# Fitting a minibinder to a 2Fe-2S cluster binding protein

The surface covered by this binder is formed by a helix near the target's C-terminus and a neighboring patch of strand, loop and short helix from its N-terminal region. The target is a 2Fe-2S iron-sulfur cluster binding domain-containing protein from Actinomycetes, and the binder is a 74-residue miniprotein that meets it with helices 1 and 3.

Target sequence: MAIVTVDPSGEEIYLPADQTVLGGLYAAGYAYTIGCRRGGCGVCKVDLLEGGVTYDHPVADDVLSREERQEGVCLTCRAVPDGDITVRFRSGSLRLVQPLLRSLNEKSRLQAAASAPQPKE

Starting binder: SMSEKILAKFIFGAYDKAVEMLKNGASEKEVKKFIEKEASKLIKENPDDDEIVEQAKMYAEYIFYNAKIVAEAS

Folding the sequences together gives this model.
């Protein structure tokens, strides 16, 4: 399970294990841009401000350059959070398109938080 | 709207059951099948409601993802 925090709004979105950032946003009722669900376009690139991501398959350098990786850019359609992350959208904005899914994601987040094991020191 | 009320009842009802099924050890495949069956039933019961017909199966996918969040935390 991972928490994705969206800067600067502070929205927290909960993802199940092994889910892409973009997939989790859709499951929470948001859309980022029409048509970008599989990667290969720049609109699903975001700034990764905190935390890390992994990619199931290597992402080609002509899709996500080494310079972009060093600057903290991640490709939301392919990136899987490795723990909690904070992202900032570069040029687009999240648009809530499915309010019932947002309400469901908030319910699931609250239920998960109430039953989650306490952090262990 | 009536469509929104019908969809909300489906979404939260299927979610609650999906969470229960996962916590009781049902496989993910079984839980997905249950949700898809409930979505198909909703469409069959409301064949002239464009919003329901167009969206119920999309909701089914995301109902499962949210249920999994809770089950993983348990």
């Amino acid at each position: 399970m991972a928490i994705v925090t969206v800067d600067p709004s502070g929205e927290e979105i909960y993802l199940p294990a092994d889910q892409t950032v973009l997939g989790g946003l859709y499951a929470a009722g948001y859309a980022y841009t029409i048509g970008c669900r599989r990667g290969g376009c720049g609109v699903c690139k975001v700034d990764l401000l905190e935390g890390g991501v992994t990619y199931d398959h290597p992402v080609a350098d002509d899709v996500l350059s080494r310079e972009e990786r060093q600057e903290g850019v991640c490709l939301t359609c392919r990136a899987v959070p490795d723990g909690d992350i904070t992202v900032r959208f570069r040029s687009g904005s999240l648009r809530l398109v499915q309010p019932l899914l947002r309400s469901l994601n908030e319910k699931s987040r609250l239920q998960a938080a109430a039953s989650a094991p306490q952090p262990k020191e | 709207s009536m469509s929104e009320k019908i969809l909300a009842k489906f979404i939260f009802g299927a979610y609650d059951k999906a969470v229960e099924m996962l916590k009781n050890g049902a496989s993910e495949k079984e839980v997905k099948k249950f949700i898809e069956k409930e979505a198909s039933k909703l469409i069959k019961e409301n064949p002239d409601d464009d919003e329901i017909v167009e969206q119920a199966k999309m909701y089914a996918e995301y109902i499962f993802y949210n249920a999994k969040i809770v089950a993983e935390a348990s």

All structures and outcomes here are model predictions, and experiments might disagree. Every mutation is in the binder, and each variant is built from and compared with the current lead, initially the starting design.

## 1. Y15F and A73M

What happens with Y15F in helix 1 and A73M in helix 3? Predicted binding is essentially unchanged. F15 still lies against the target's L104, K107, S108 and Q111, but without a hydroxyl it loses the hydrogen bond to Q111. M73 touches target A112, as alanine did. That hydrogen bond seems dispensable, at least in this pairing, and the starting design remains the current lead.

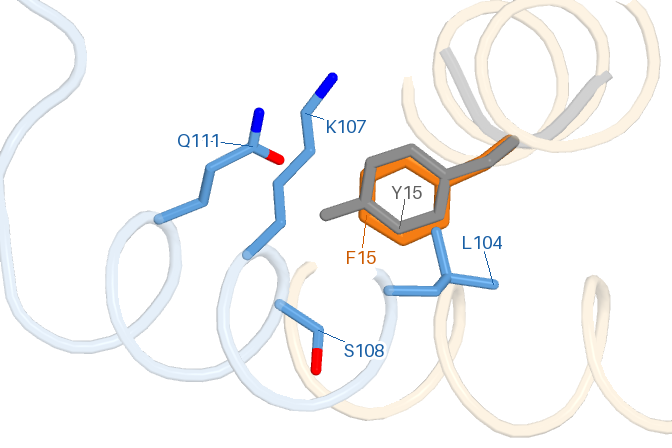
Y15F beside target L104, K107, S108 and Q111, with the old side chain gray, the new one orange and target residues blue. Here and below, any dashes link polar atoms that lie close in one sampled model; the text goes by what most predictions agree on, which may be fewer bonds.

## 2. N66V and S74T

How does the binder fare with N66V in helix 3 and S74T at its tip? The pair is computed to be strongly unfavorable and is dropped. The variant has no reliable modelled placement, so its contacts are unknown. N66 hydrogen-bonded to the target's N105, S108 and A27 backbone, whereas S74 only grazed target S115. Valine's nonpolar side chain cannot make such bonds, which makes it the likelier culprit, though neither mutation is tested alone.

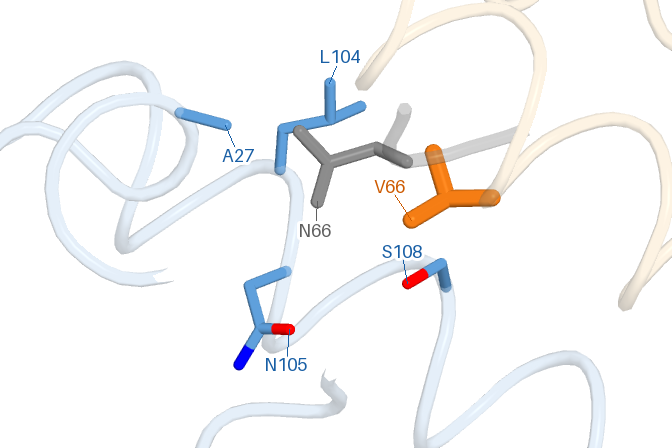
N66V with target A27, L104, N105 and S108.

## 3. Y15W and N66H

What do Y15W and N66H do together? They are predicted to strengthen binding, and both enter the current lead. W15 covers the same stretch of target helix as tyrosine, hydrogen-bonding to S108 instead of Q111. H66 keeps the bonds to target N105 and the A27 backbone, and reaches S108 through a backbone hydrogen bond.

The gain comes despite losses elsewhere, including the salt bridge from binder D16 to target K107. A broader ring at 15 may help, but the credit cannot be divided.

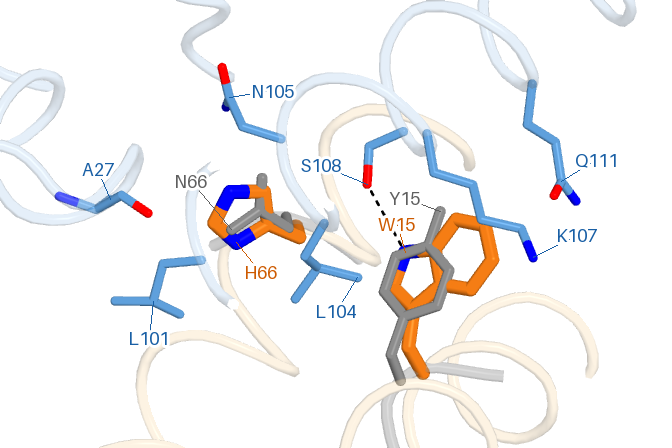
Y15W and N66H among target A27, L104, N105, K107, S108 and Q111.

## 4. Y65V

What is the effect of Y65V in helix 3? This variant outperforms the current lead in silico and replaces it. Tyrosine rested against the target's P16, Q19 and A27, and valine keeps P16 and A27. Meanwhile, binder M58, K68 and E72 pick up contacts with target Q98, P16 and A17, respectively. Perhaps the smaller side chain lets helix 3 settle more snugly.

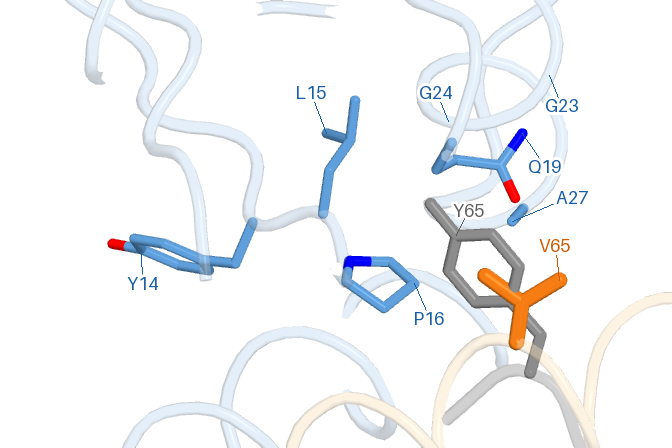
Y65V near target P16, Q19 and A27.

## 5. I69L

Does it matter if I69L swaps one isomer for another in helix 3? It is predicted to weaken binding greatly, so isoleucine stays. I69 nestles among the target's M1, Y14, L15, P16 and S108, and leucine no longer reaches L15. Binder V65 also loses touch with target A27, and H66 loses its bond to that residue's backbone. Leucine branches farther from the main chain, so this pocket appears to select for shape as well as hydrophobicity.

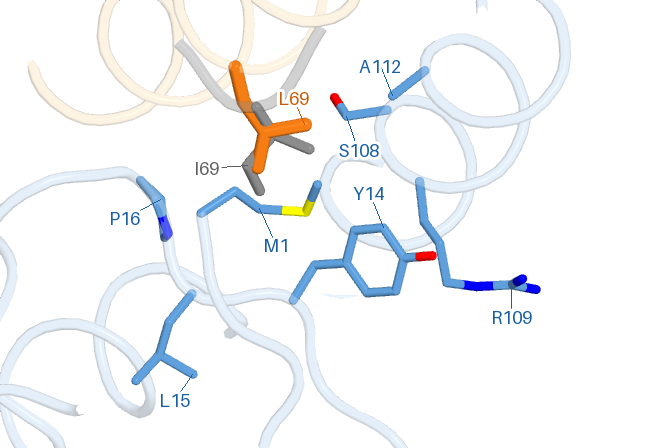
I69L surrounded by target M1, Y14, L15, P16 and S108.

## 6. Y62E

What follows when Y62E puts a charge in helix 3? The variant is computed to be about neutral and is not kept. Glutamate retains tyrosine's contacts with target A27 and L101 but loses Y26, while binder H66 gives up its backbone-mediated bonds to target A27 and S108. The contacts do not explain why these losses cost so little.

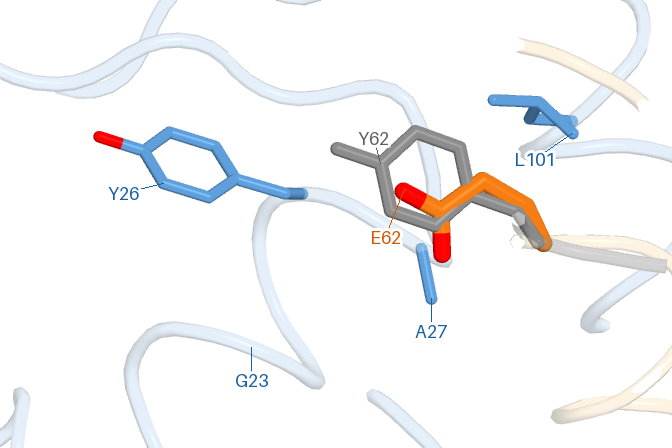
Y62E next to target Y26, A27 and L101.

## 7. F12Y

And if F12Y adds a hydroxyl in helix 1? The prediction hardly moves, and F12 stays. Phenylalanine lies over the target's S103, L104 and K107, while tyrosine keeps L104 and K107 and finds no hydrogen-bond partner on the target. A new bond from binder K68 to the backbone of target A17 brings no net gain.

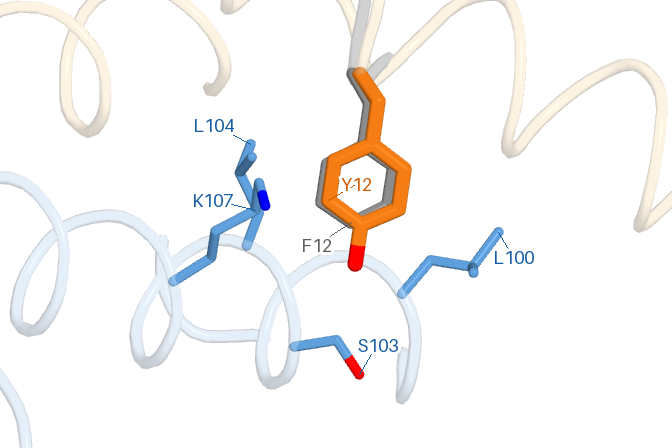
F12Y alongside target S103, L104 and K107.

## 8. K5A and Y59W

How do K5A in helix 1 and Y59W in helix 3 compare with the current lead? They perform about equally in silico and are left behind. Position 5 has no persistent target contact with either residue. W59 covers the target's Q98, L100 and L101 as tyrosine did, but drops the hydrogen bond to Q98. Binder H66 exchanges some hydrogen bonds too, and the larger ring shows no evident advantage.

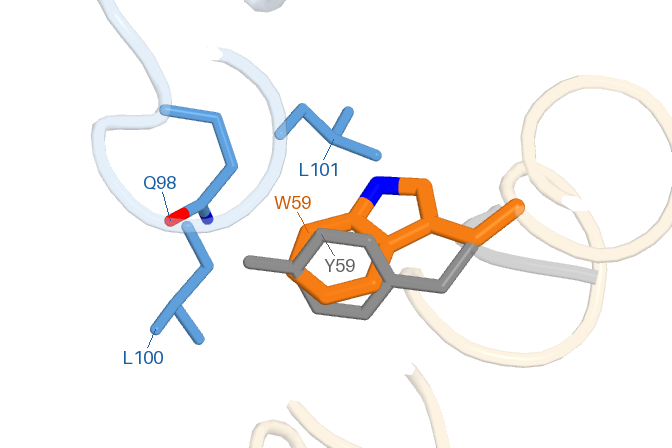
Y59W with target Q98, L100 and L101.

## 9. F12L and Y62L

What comes of replacing two rings through F12L and Y62L? Predicted binding stays about level, and the current lead stands. L12 keeps only target K107, losing S103 and L104, and L62 holds target A27 and L101 but not Y26. Neither position seems to require an aromatic side chain.

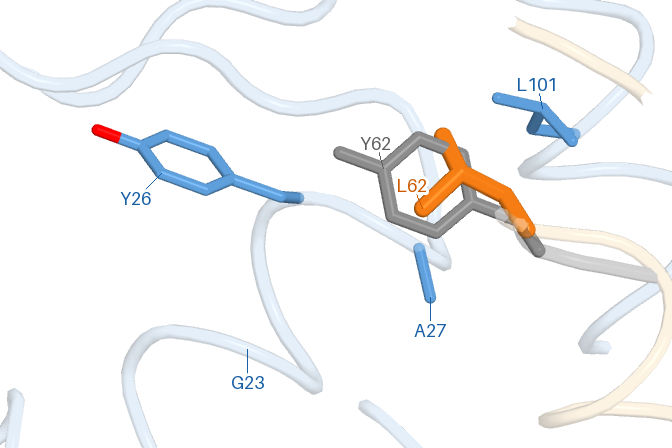
Y62L beside target Y26, A27 and L101.

## 10. I35L and H66N

What if I35L in helix 2 accompanies H66N, a return to the original residue? The combination is computed to be favorable and becomes the current lead. Position 35 stays clear of the target. Like histidine, N66 hydrogen-bonds to target N105, S108 and the A27 backbone, although it makes less close-packed contact.

Elsewhere, binder I11 reaches target L101, V65 reaches Q19, and E51 hydrogen-bonds to Q98, while binder M58 and Y59 shed contacts. Either a compact amide at 66 or altered internal packing at 35 could be responsible.

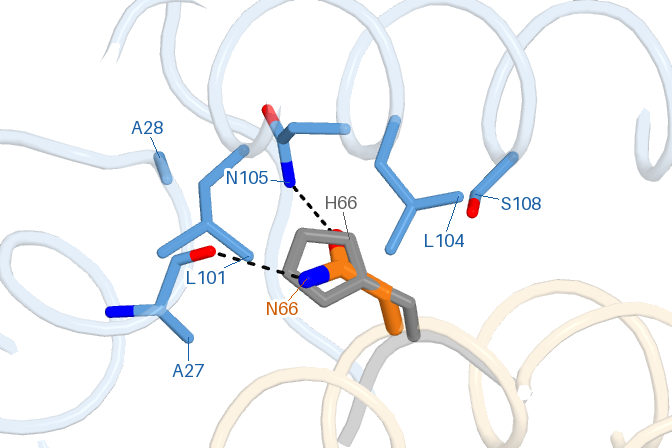
H66N amid target A27, L104, N105 and S108.

## 11. F34W

Does F34W, also in helix 2, make a difference? Very little is predicted, and F34 is retained. Neither ring makes lasting contact with the target, so the extra bulk offers the interface nothing directly.

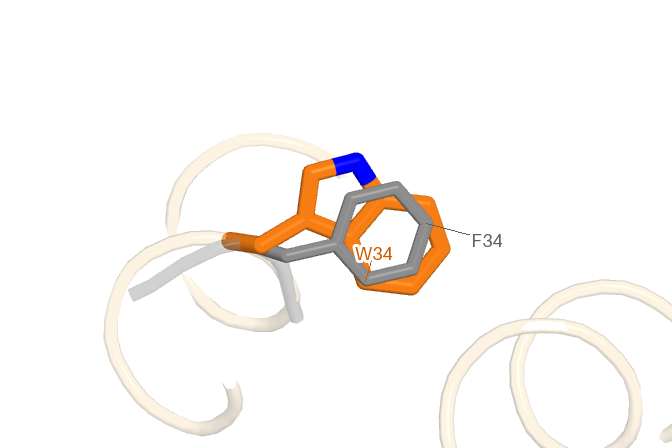
F34W, with no target residue near enough to be drawn.

## 12. Y59T

What does shortening a side chain with Y59T do? It is computed to be roughly neutral and is not adopted. Tyrosine hydrogen-bonded to target Q98 and leaned on L101, whereas threonine only brushes L101. Binder Q55 now bonds to target Q98 and binder E51 no longer does. This interchange of partners may explain why no single bond to Q98 seems essential.

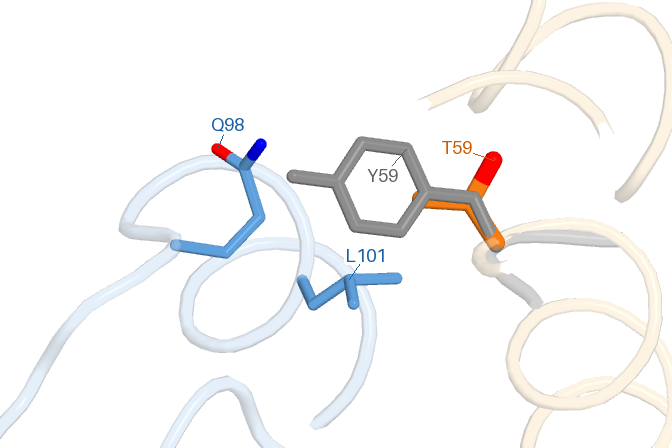
Y59T near target Q98 and L101.

## 13. F12K and E72R

How does the binder respond to F12K and E72R? It underperforms severely in silico, and both mutations are discarded. No dependable bound arrangement emerges, so only the old contacts can guide us. F12 lay against the target's L104 and K107, where lysine would put like charges together. E72, in helix 3, touched target P16 and hydrogen-bonded to the A17 backbone, a fit that arginine might disrupt. Either mutation, or both, could be at fault.

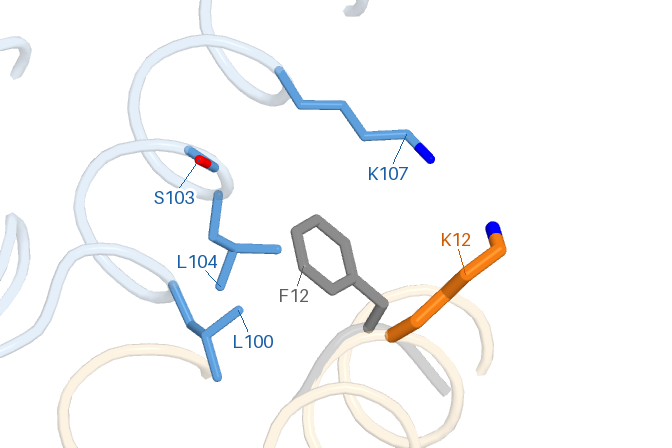
F12K, with the variant superimposed on the earlier design's pose, beside target L100, S103, L104 and K107.

## 14. W15E and V65Y

Where do W15E and V65Y take the design? They are predicted to weaken binding, so the current lead holds. E15 still touches target L104 and forms a salt bridge with K107, as does binder D16, but tryptophan's contacts with target S108 and Q111 vanish. Y65 touches the same target residues as valine: P16, Q19 and A27.

Exposed salt bridges often repay little of the cost of lost packing. Still, V65Y reverses an earlier computed gain, so it may account for some or all of the decline.

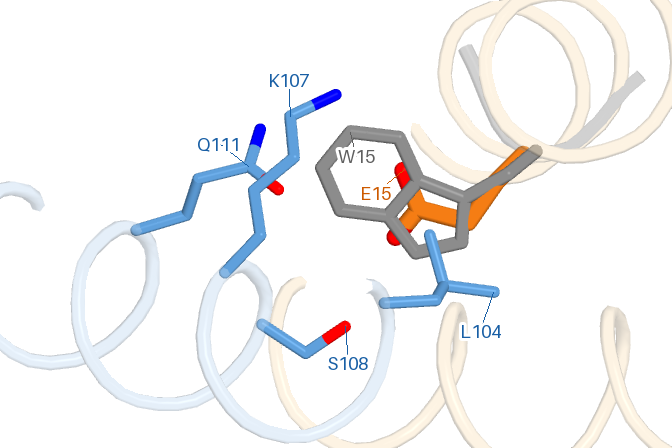
W15E with target L104, K107, S108 and Q111.

## 15. I11Y and A73I

What about enlarging two side chains with I11Y in helix 1 and A73I? The pair is computed to be highly unfavorable and is set aside. I11 fits against the target's L100, L101 and L104, while tyrosine keeps only L100 of these and reaches Q98 instead. I73 meets target A112 just as alanine did. The lost leucine contacts point toward position 11, without clearing A73I.

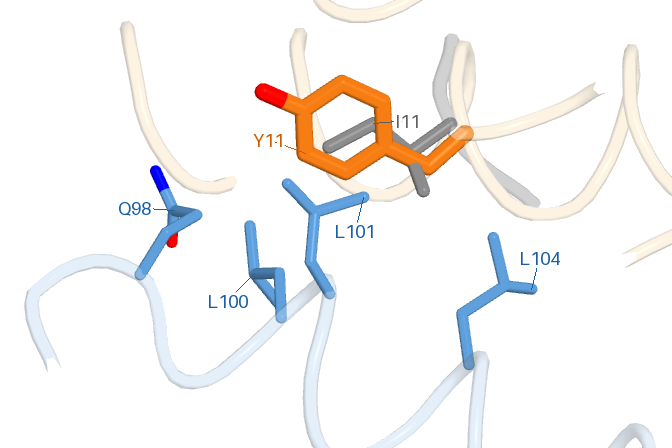
I11Y among target Q98, L100, L101 and L104.

## 16. I11Y and V70L

What happens when I11Y is paired with V70L in helix 3? Predicted binding weakens sharply, and neither is carried forward. Y11 touches only target L100, and binder Y59 loses its hold on target Q98. Position 70 shifts from the target's S108 and Q111 to Q111 and A112. Both I11Y variants abandon target L101 and L104, suggesting that tyrosine fits this leucine patch poorly, although it is never tested alone.

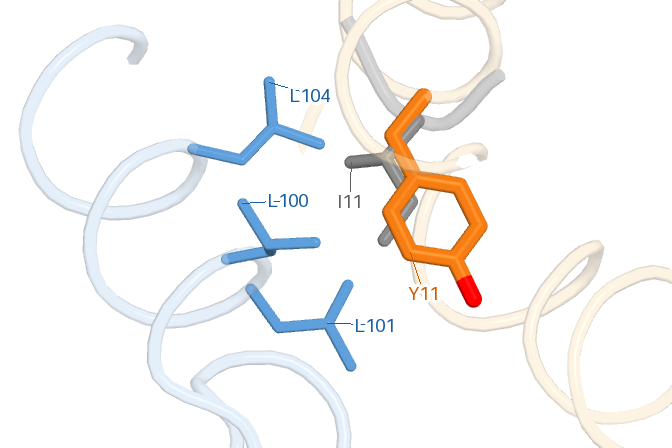
I11Y beside target L100, L101 and L104.

## 17. Y59T and Y62L

What results from combining Y59T and Y62L? The variant roughly matches the current lead in silico and does not replace it. T59 loses target Q98 and only skims L101, while L62 preserves tyrosine's contacts with target Y26, A27 and L101. Even together, these tyrosines appear replaceable.

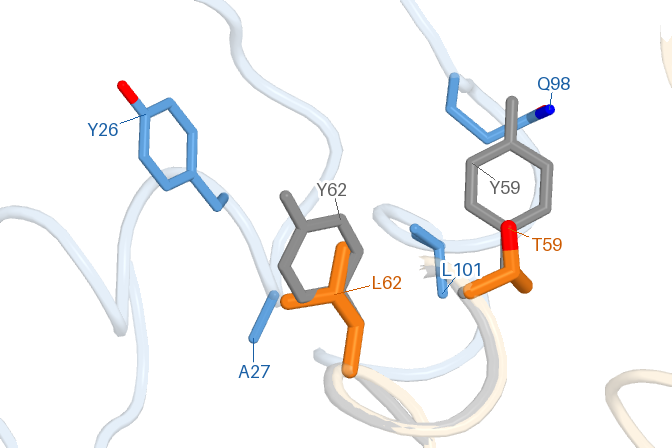
Y59T and Y62L with target Y26, A27, Q98 and L101.

## 18. Y62F

Does removing a hydroxyl through Y62F change anything? No appreciable effect is computed, so Y62 remains. Phenylalanine rests on the same target residues, Y26, A27 and L101, consistent with a hydroxyl that made no hydrogen bond to the target.

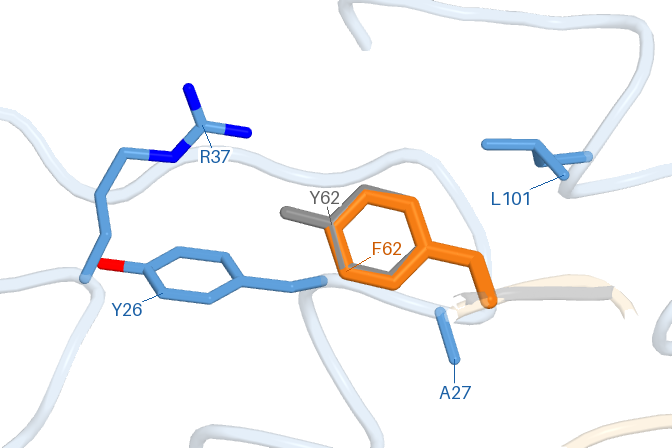
Y62F next to target Y26, A27 and L101.

## What this target wants from a binder

The best design overall is variant 10, which differs from the start by Y15W, I35L and Y65V. It far outperforms the starting design in silico, and its interface is modelled with confidence.

Final binder: SMSEKILAKFIFGAWDKAVEMLKNGASEKEVKKFLEKEASKLIKENPDDDEIVEQAKMYAEYIFVNAKIVAEAS

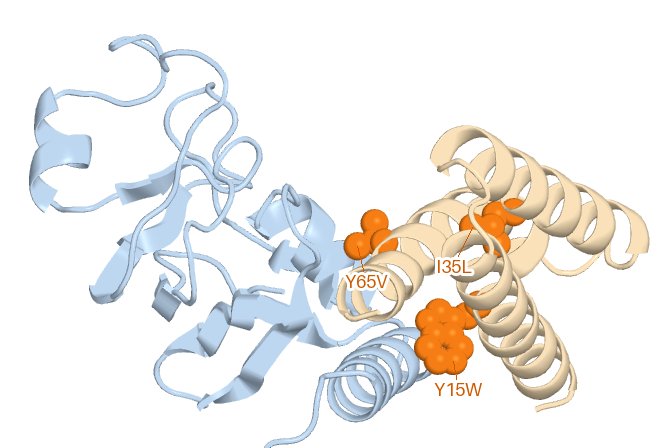
The whole final complex, with the target pale blue, the binder pale orange and side chains that differ from the start shown as orange spheres.

The predictions favor a close hydrophobic fit around a polar center. On binder helix 3, the clearest preferences, each from a single mutation, are isoleucine over leucine at 69, in the pocket lined by target Y14, L15 and P16, and valine over tyrosine at 65. Paired mutations suggest that 66 needs a hydrogen-bonding side chain, such as asparagine, to link target N105 with the A27 backbone.

On binder helix 1, again judging from paired mutations, they favor isoleucine at 11 against the target's leucines and a ring at 15 along the target helix, with tryptophan in the best design. Binder position 12 accepts phenylalanine, tyrosine or leucine, and positions 59 and 62 tolerate varied side chains.

The computed results argue against I69L and, less directly, tyrosine at 11, valine at 66, the added positive charges of F12K with E72R, and trading the ring at 15 for a salt bridge.